A phenylalanine on one helix of this bacterial CBS domain-containing protein sits between a leucine-rich helical surface and a largely nonpolar run of loop and strand, with charged side chains nearby. A 66-residue minibinder lays two helices across this site.

Target: MLKARDIMTSQVITITPEASIADLAKLLETHRINGAPVLDPEGRLVGIITQTDLIQRAQDLKLPPALNILDLHLFLETPSHFQRRLEKMLGTTVREVMTPDPVTIAPETPLSSIAALMERKKVHTLPVLETGRLVGIIGKIDLIRALAREGSG

Starting binder: SPASGESRAAFYRLLIRHEIRVYQRLLRKAQRYLRENPGASRRARRLVRGAVRHYKDLIKFLRRQL

A model of the two together, with the target as the first chain:
Amino acid sequence: MLKARDIMTSQVITITPEASIADLAKLLETHRINGAPVLDPEGRLVGIITQTDLIQRAQDLKLPPALNILDLHLFLETPSHFQRRLEKMLGTTVREVMTPDPVTIAPETPLSSIAALMERKKVHTLPVLETGRLVGIIGKIDLIRALAREGSG
Amino acid sequence: SPASGESRAAFYRLLIRHEIRVYQRLLRKAQRYLRENPGASRRARRLVRGAVRHYKDLIKFLRRQL
Repeated sequence: MLKARDIMTSQVITITPEASIADLAKLLETHRINGAPVLDPEGRLVGIITQTDLIQRAQDLKLPPALNILDLHLFLETPSHFQRRLEKMLGTTVREVMTPDPVTIAPETPLSSIAALMERKKVHTLPVLETGRLVGIIGKIDLIRALAREGSG
Repeated sequence: SPASGESRAAFYRLLIRHEIRVYQRLLRKAQRYLRENPGASRRARRLVRGAVRHYKDLIKFLRRQL
């Protein structure tokens, strides 16, 4: 029976709350990951931040729809407006965008409980804590992969 | 402190790729409207054709930024 310890990524890539979201984007790209735990200088888990959080923040700065035809609701954004949106975000920190006090699991948490928790709490990334210390992370793709292995075998 | 050039570039790539996908979906929606609504008014069809052109141009512009 698979548990969090059996499927988690134990070499966890983390970021600080004071980092910029641009630094986060580089971190996610470099390590080919979709999110990261946010640790304070003492190593305490203070949040979780994902690629979706960056995207949602950028979309919150979009102009409203400029063209409505028979419920078609078309958005027309100029290159200059797009560039201005990106520039406004460059000063934004991880703390401003992250999910504080994230849902966590333990290394012994069974795979089925992880799946139920992700659905119930509507989260795609779960930090794994052992005695208050970050020991791993599980993303939705890790869960899907593990479920496929259990089903086949 | 200001983000590094590499960090800014990574951030721009992430958002530009997302925006391209959004505008590709809107382009398909507008094109489908034109195919499925031949009886729509000339004014409505002209406006949607303008949106199609705008999305094509915007996608081309965004791709050049990558």

Every structure here is predicted, and every statement about binding is inferred from those models rather than measured.

With E19->G, the predicted effect is negative relative to the starting design, our first reference. The glutamate on binder helix 1 bridges target K62 and R85 and rests against F82. Glycine can do neither and may loosen the helix, though the variant has no reliable pose to inspect.

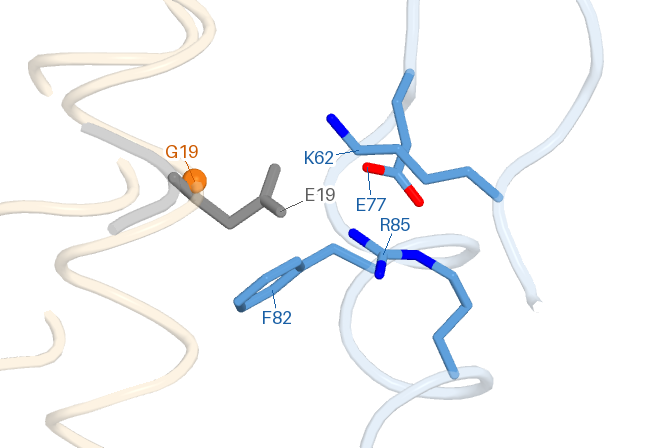
E19->G overlaid on the reference pose, with the old side chain gray, the new residue orange, and target K62, E77, F82 and R85 blue. Each close-up shows one of several predicted models, with close polar atoms joined by dashes; a bond that most other predictions lack is treated as absent in the text.

F11->H is expected to be a far weaker binder. The phenylalanine lies among target I21, A22, A25, L86, M89 and L90. The variant cannot be placed with confidence, but a polar ring probably suits this greasy pocket poorly.

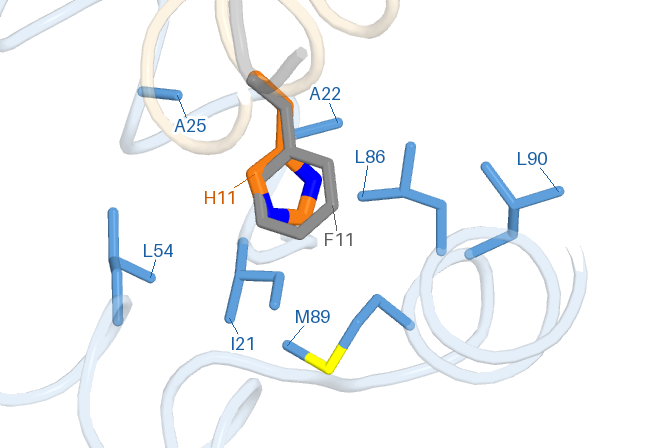
F11->H among target I21, A22, A25, L86, M89 and L90.

E6->Q + E19->F + Y55->V leaves computed binding about level. Q6 replaces a salt bridge to target K26 with a hydrogen bond, F19 gives up its salt bridges but packs against target A58 and F82, and V55 loses hold of the target loop. New packing may offset the losses.

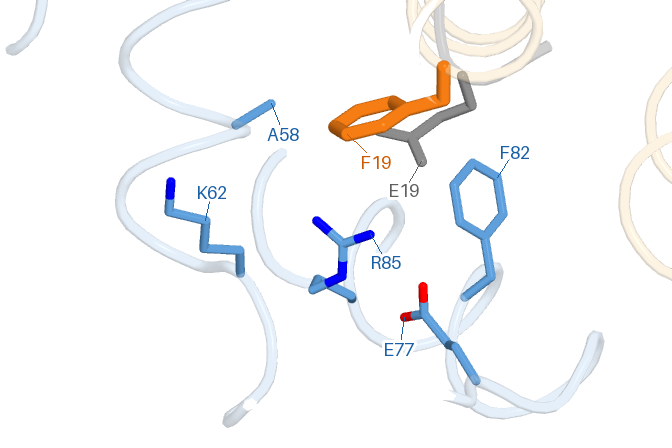
E19->F beside target A58, K62, F82 and R85.

Predicted affinity rises with L58->F, which becomes the reference. On helix 2, the leucine reaches only target P79, whereas the ring covers E77, T78, P79 and F82. It seems to fill the corner where the target's loop meets its helix.

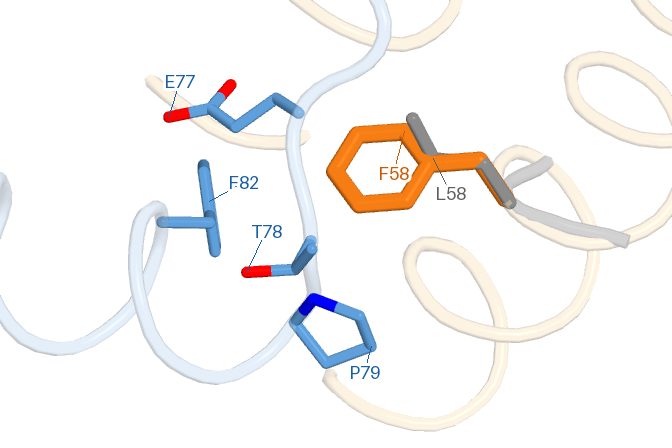
L58->F against target E77, T78, P79 and F82.

L26->V makes no real difference to the prediction and is not kept. Either side chain reaches target F75 from helix 1, and the lost contact between binder K29 and target L72 appears to cost little.

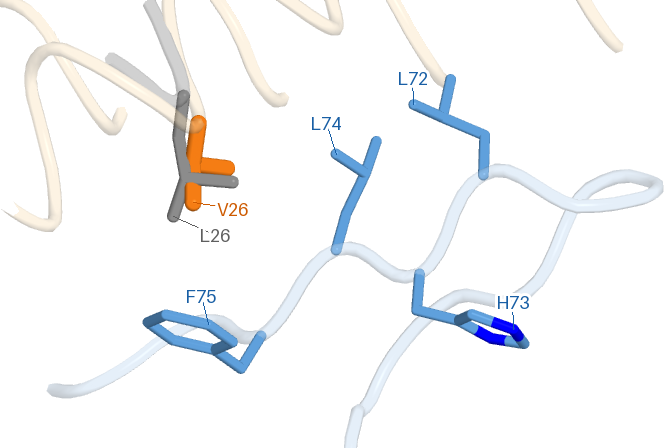
L26->V near target L72, H73, L74 and F75.

Computed binding goes down sharply with F58->R. No dependable pose emerges, but a flexible, charged side chain is presumably a poor substitute for a ring against target P79 and F82.

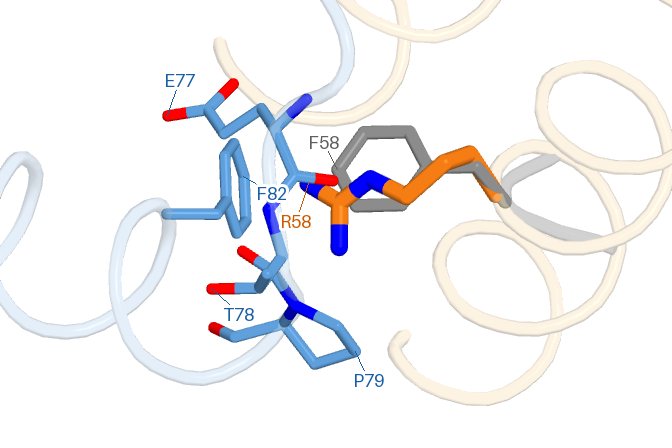
F58->R overlaid on the reference pose, with target E77, T78, P79 and F82.

L14->S + F58->R + F61->V comes out far behind in the prediction, and its placement is uncertain. In the reference, L14 touches target A25 and Q51, and F61 touches target P79 and F82. Shrinking them may hurt, but R58 alone already produces a large drop.

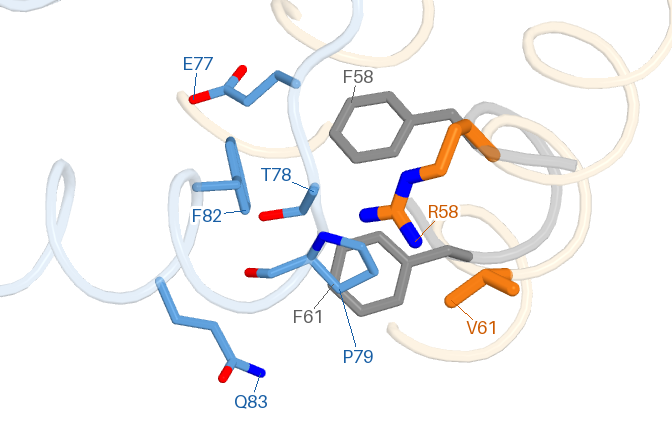
F58->R + F61->V overlaid on the reference pose, near target P79, F82 and Q83.

For F61->W the predicted effect is positive, and the mutation is carried forward. The larger ring keeps target P79 and F82 and extends to Q83, plausibly burying more of that helix. Binder F11 and L15 also pick up target L54.

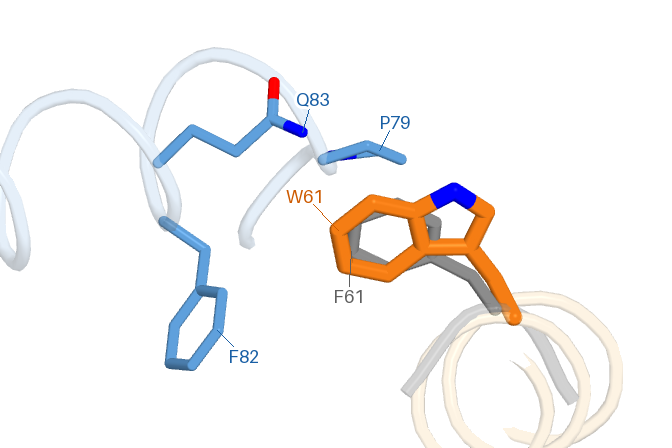
F61->W against target P79, F82 and Q83.

Y33->F leaves predicted affinity essentially unchanged, so the reference stays. Both rings lie against I69 and L72 on the target's strands, suggesting that the hydroxyl adds little.

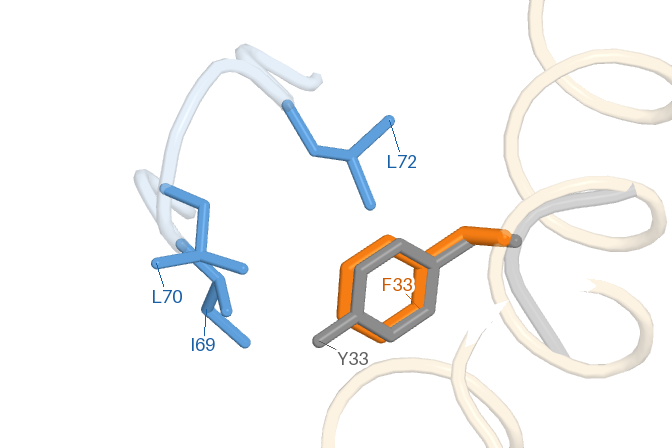
Y33->F beside target I69, L70 and L72.

I16->T is neutral in the prediction and is set aside. Isoleucine leans on target F82 while threonine only grazes it, so this contact from helix 1 looks dispensable.

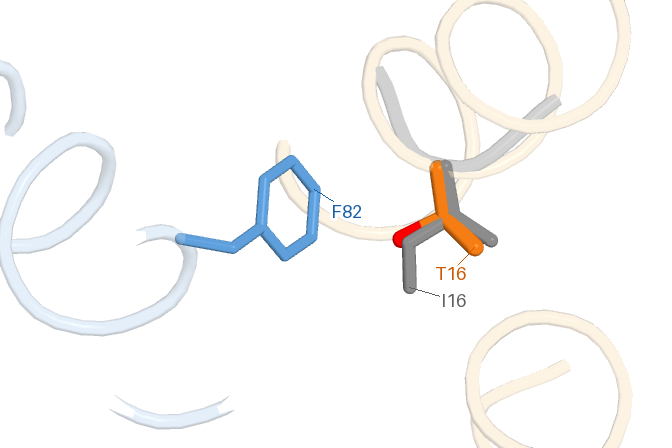
I16->T beside target F82.

With L14->F + F58->L, predicted affinity falls. F14 adds target L54 to its contacts with Q51 and I55, but L58 retreats to target P79 alone, and binder F11 and L15 lose some packing. The earlier comparison at position 58 makes the missing ring the likely cause, leaving the effect of F14 unresolved.

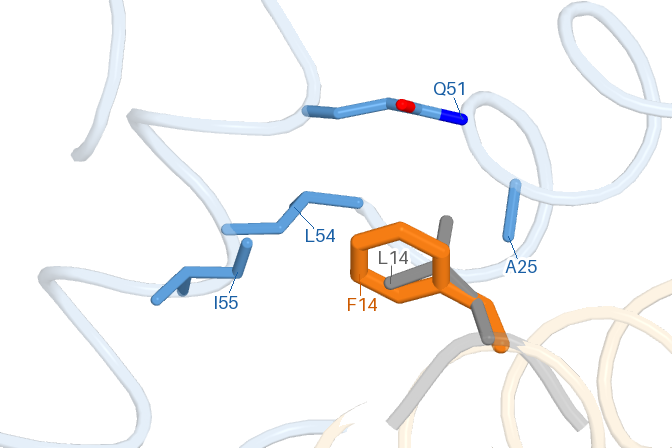
L14->F among target A25, Q51, L54 and I55.

Y23->N + Y33->F comes out ahead in the prediction and becomes the reference. N23 gives up the tyrosine's contact with target F75 and its hydrogen bond to E77, while F33 keeps target I69 and L72. Since F33 alone is neutral, N23 or the pairing is probably responsible. Binder L26 gains target L74, but the contacts do not clearly explain the improvement.

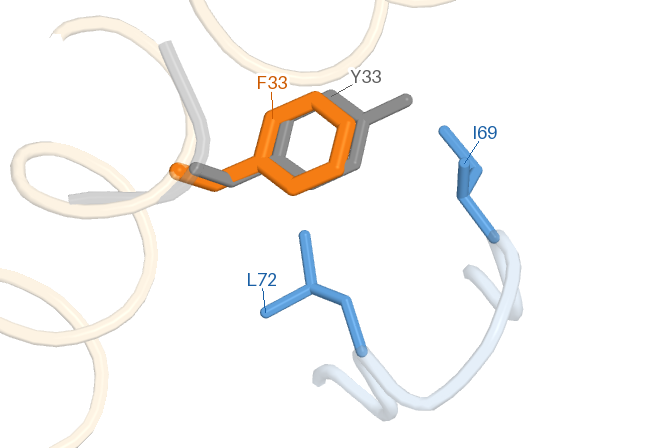
Y33->F against target I69 and L72.

R8->L + E19->N + Y55->I is expected to be a weaker binder. L8 still touches target L90. N19 exchanges two salt bridges for a hydrogen bond to target R85, and I55 keeps target L76 but loses L74 and F75, including the backbone hydrogen bond. Either loss could matter, although an earlier variant changes both positions without a net penalty.

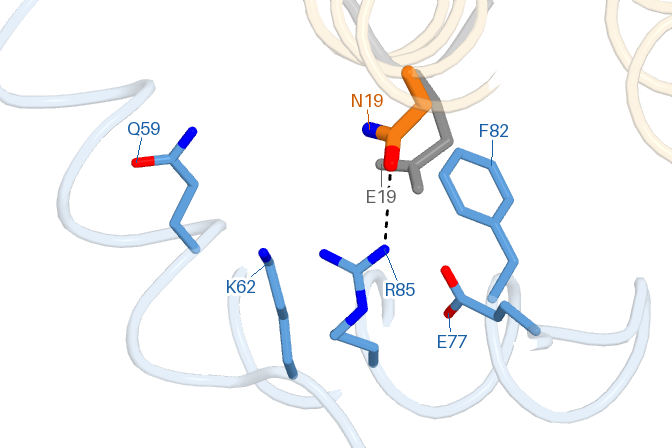
E19->N near target K62, E77, F82 and R85.

Computed binding goes up with F11->L + I16->T + H18->N, and all three enter the reference. L11 holds the same nonpolar pocket apart from target L86, T16 just brushes target F82, and N18 stays on target I55. Binder F58 also regains target E77. Leucine may fit the pocket more comfortably, but this variant cannot assign the credit.

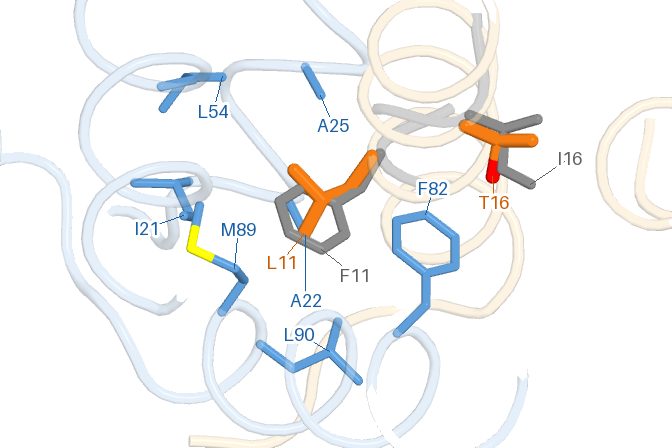
F11->L + I16->T with target I21, A22, A25, F82, M89 and L90.

The predicted effect of Y55->R is negative. From helix 2, the tyrosine lies against target L74 and L76 and hydrogen bonds to the F75 backbone. Arginine keeps L76 and bonds to the backbone of target H73 instead, but loses L74, as does binder L26. This nonpolar stretch seems to prefer the ring.

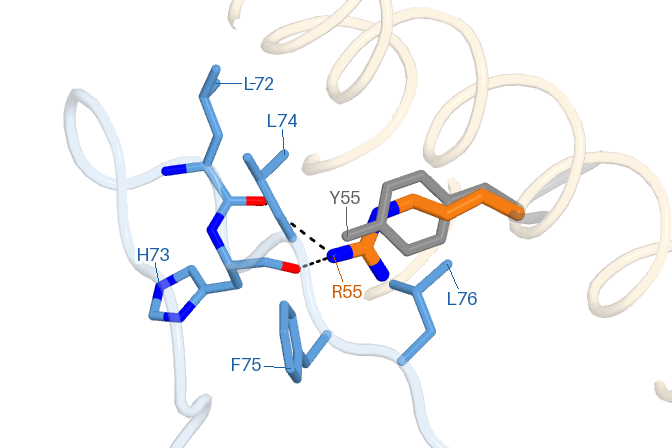
Y55->R along target L72, H73, L74, F75 and L76.

A10->S + R13->Y ties with the reference in the prediction and is not adopted. Y13 drops the salt bridge to target E29, while S10 forms a hydrogen bond to that glutamate and stays against target A25 and K26. One polar contact may compensate for the other.

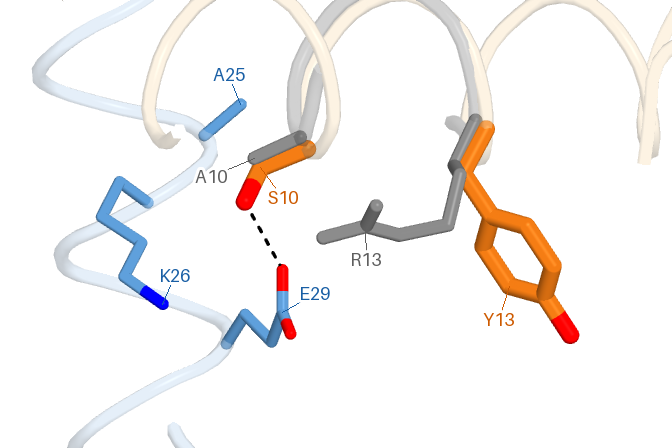
A10->S + R13->Y beside target A25, K26 and E29.

With F33->Y, computed binding holds steady and phenylalanine stays. The ring meets target I69 and L72 either way, again suggesting indifference to the hydroxyl.

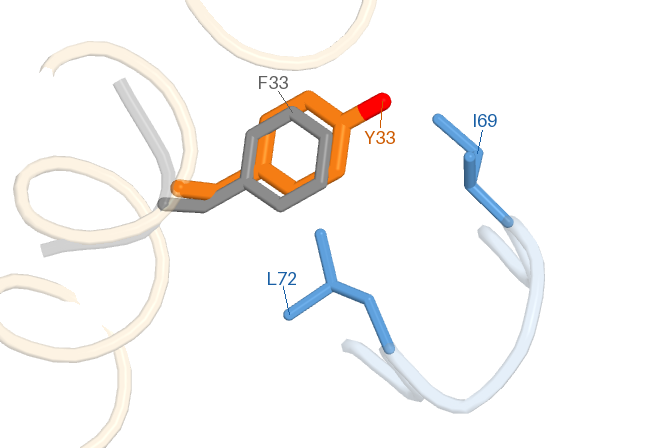
F33->Y against target I69 and L72.

Y12->R + N18->H has little predicted effect. R12 keeps target L86, presumably through its aliphatic stem, but loses L90, and H18 touches target I55 as asparagine does. Both positions appear tolerant, which hints that L11 matters most in the earlier gain involving position 18.

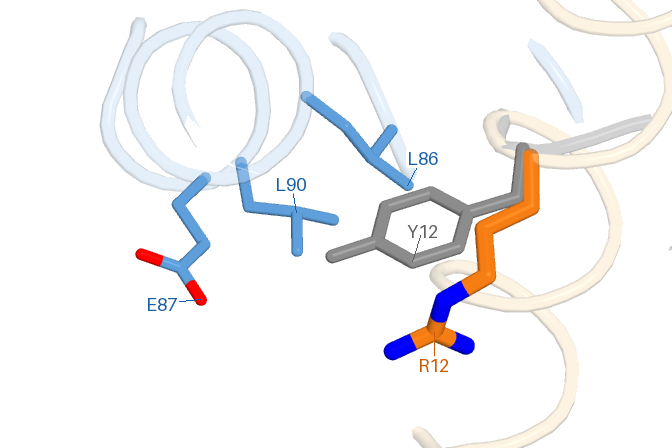
Y12->R near target L86, E87 and L90.

The best design of the series carries F11->L + I16->T + H18->N + Y23->N + Y33->F + L58->F + F61->W. It is expected to be a far stronger binder than the start, and its interface is modelled with confidence.

Final binder: SPASGESRAALYRLLTRNEIRVNQRLLRKAQRFLRENPGASRRARRLVRGAVRHYKDFIKWLRRQL

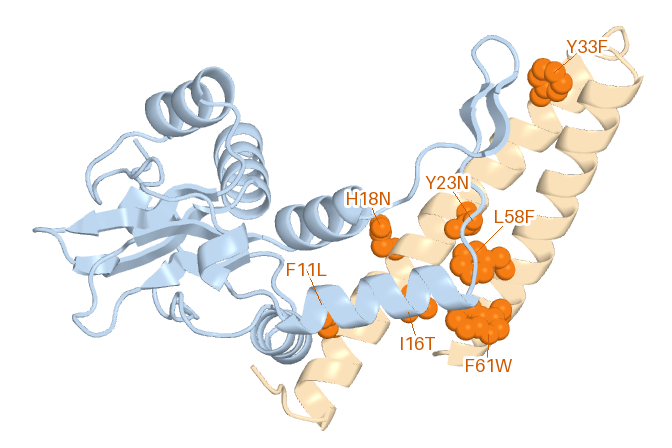
The final complex, with the target pale blue, the binder pale orange, and side chains that differ from the start as orange spheres.

The predictions favor large aromatics on helix 2, with F58 and W61 covering target P79 and F82, and Y55 lying along target L74 and L76 while bonding to the loop backbone. On helix 1 they favor a hydrophobic residue at 11, leucine or phenylalanine, in the pocket lined by target I21, M89 and L90. Binder L14 and L15 continue that nonpolar face, and E19 pairs with target K62 and R85, although phenylalanine is tolerated there in one combination. Position 23 needs no steady target contact, either phenylalanine or tyrosine serves at 33, and 12, 16, 18 and 26 accept the substitutions tried. The predictions argue against histidine at 11, glycine at 19, arginine at 55, and leucine or especially arginine in place of the ring at 58.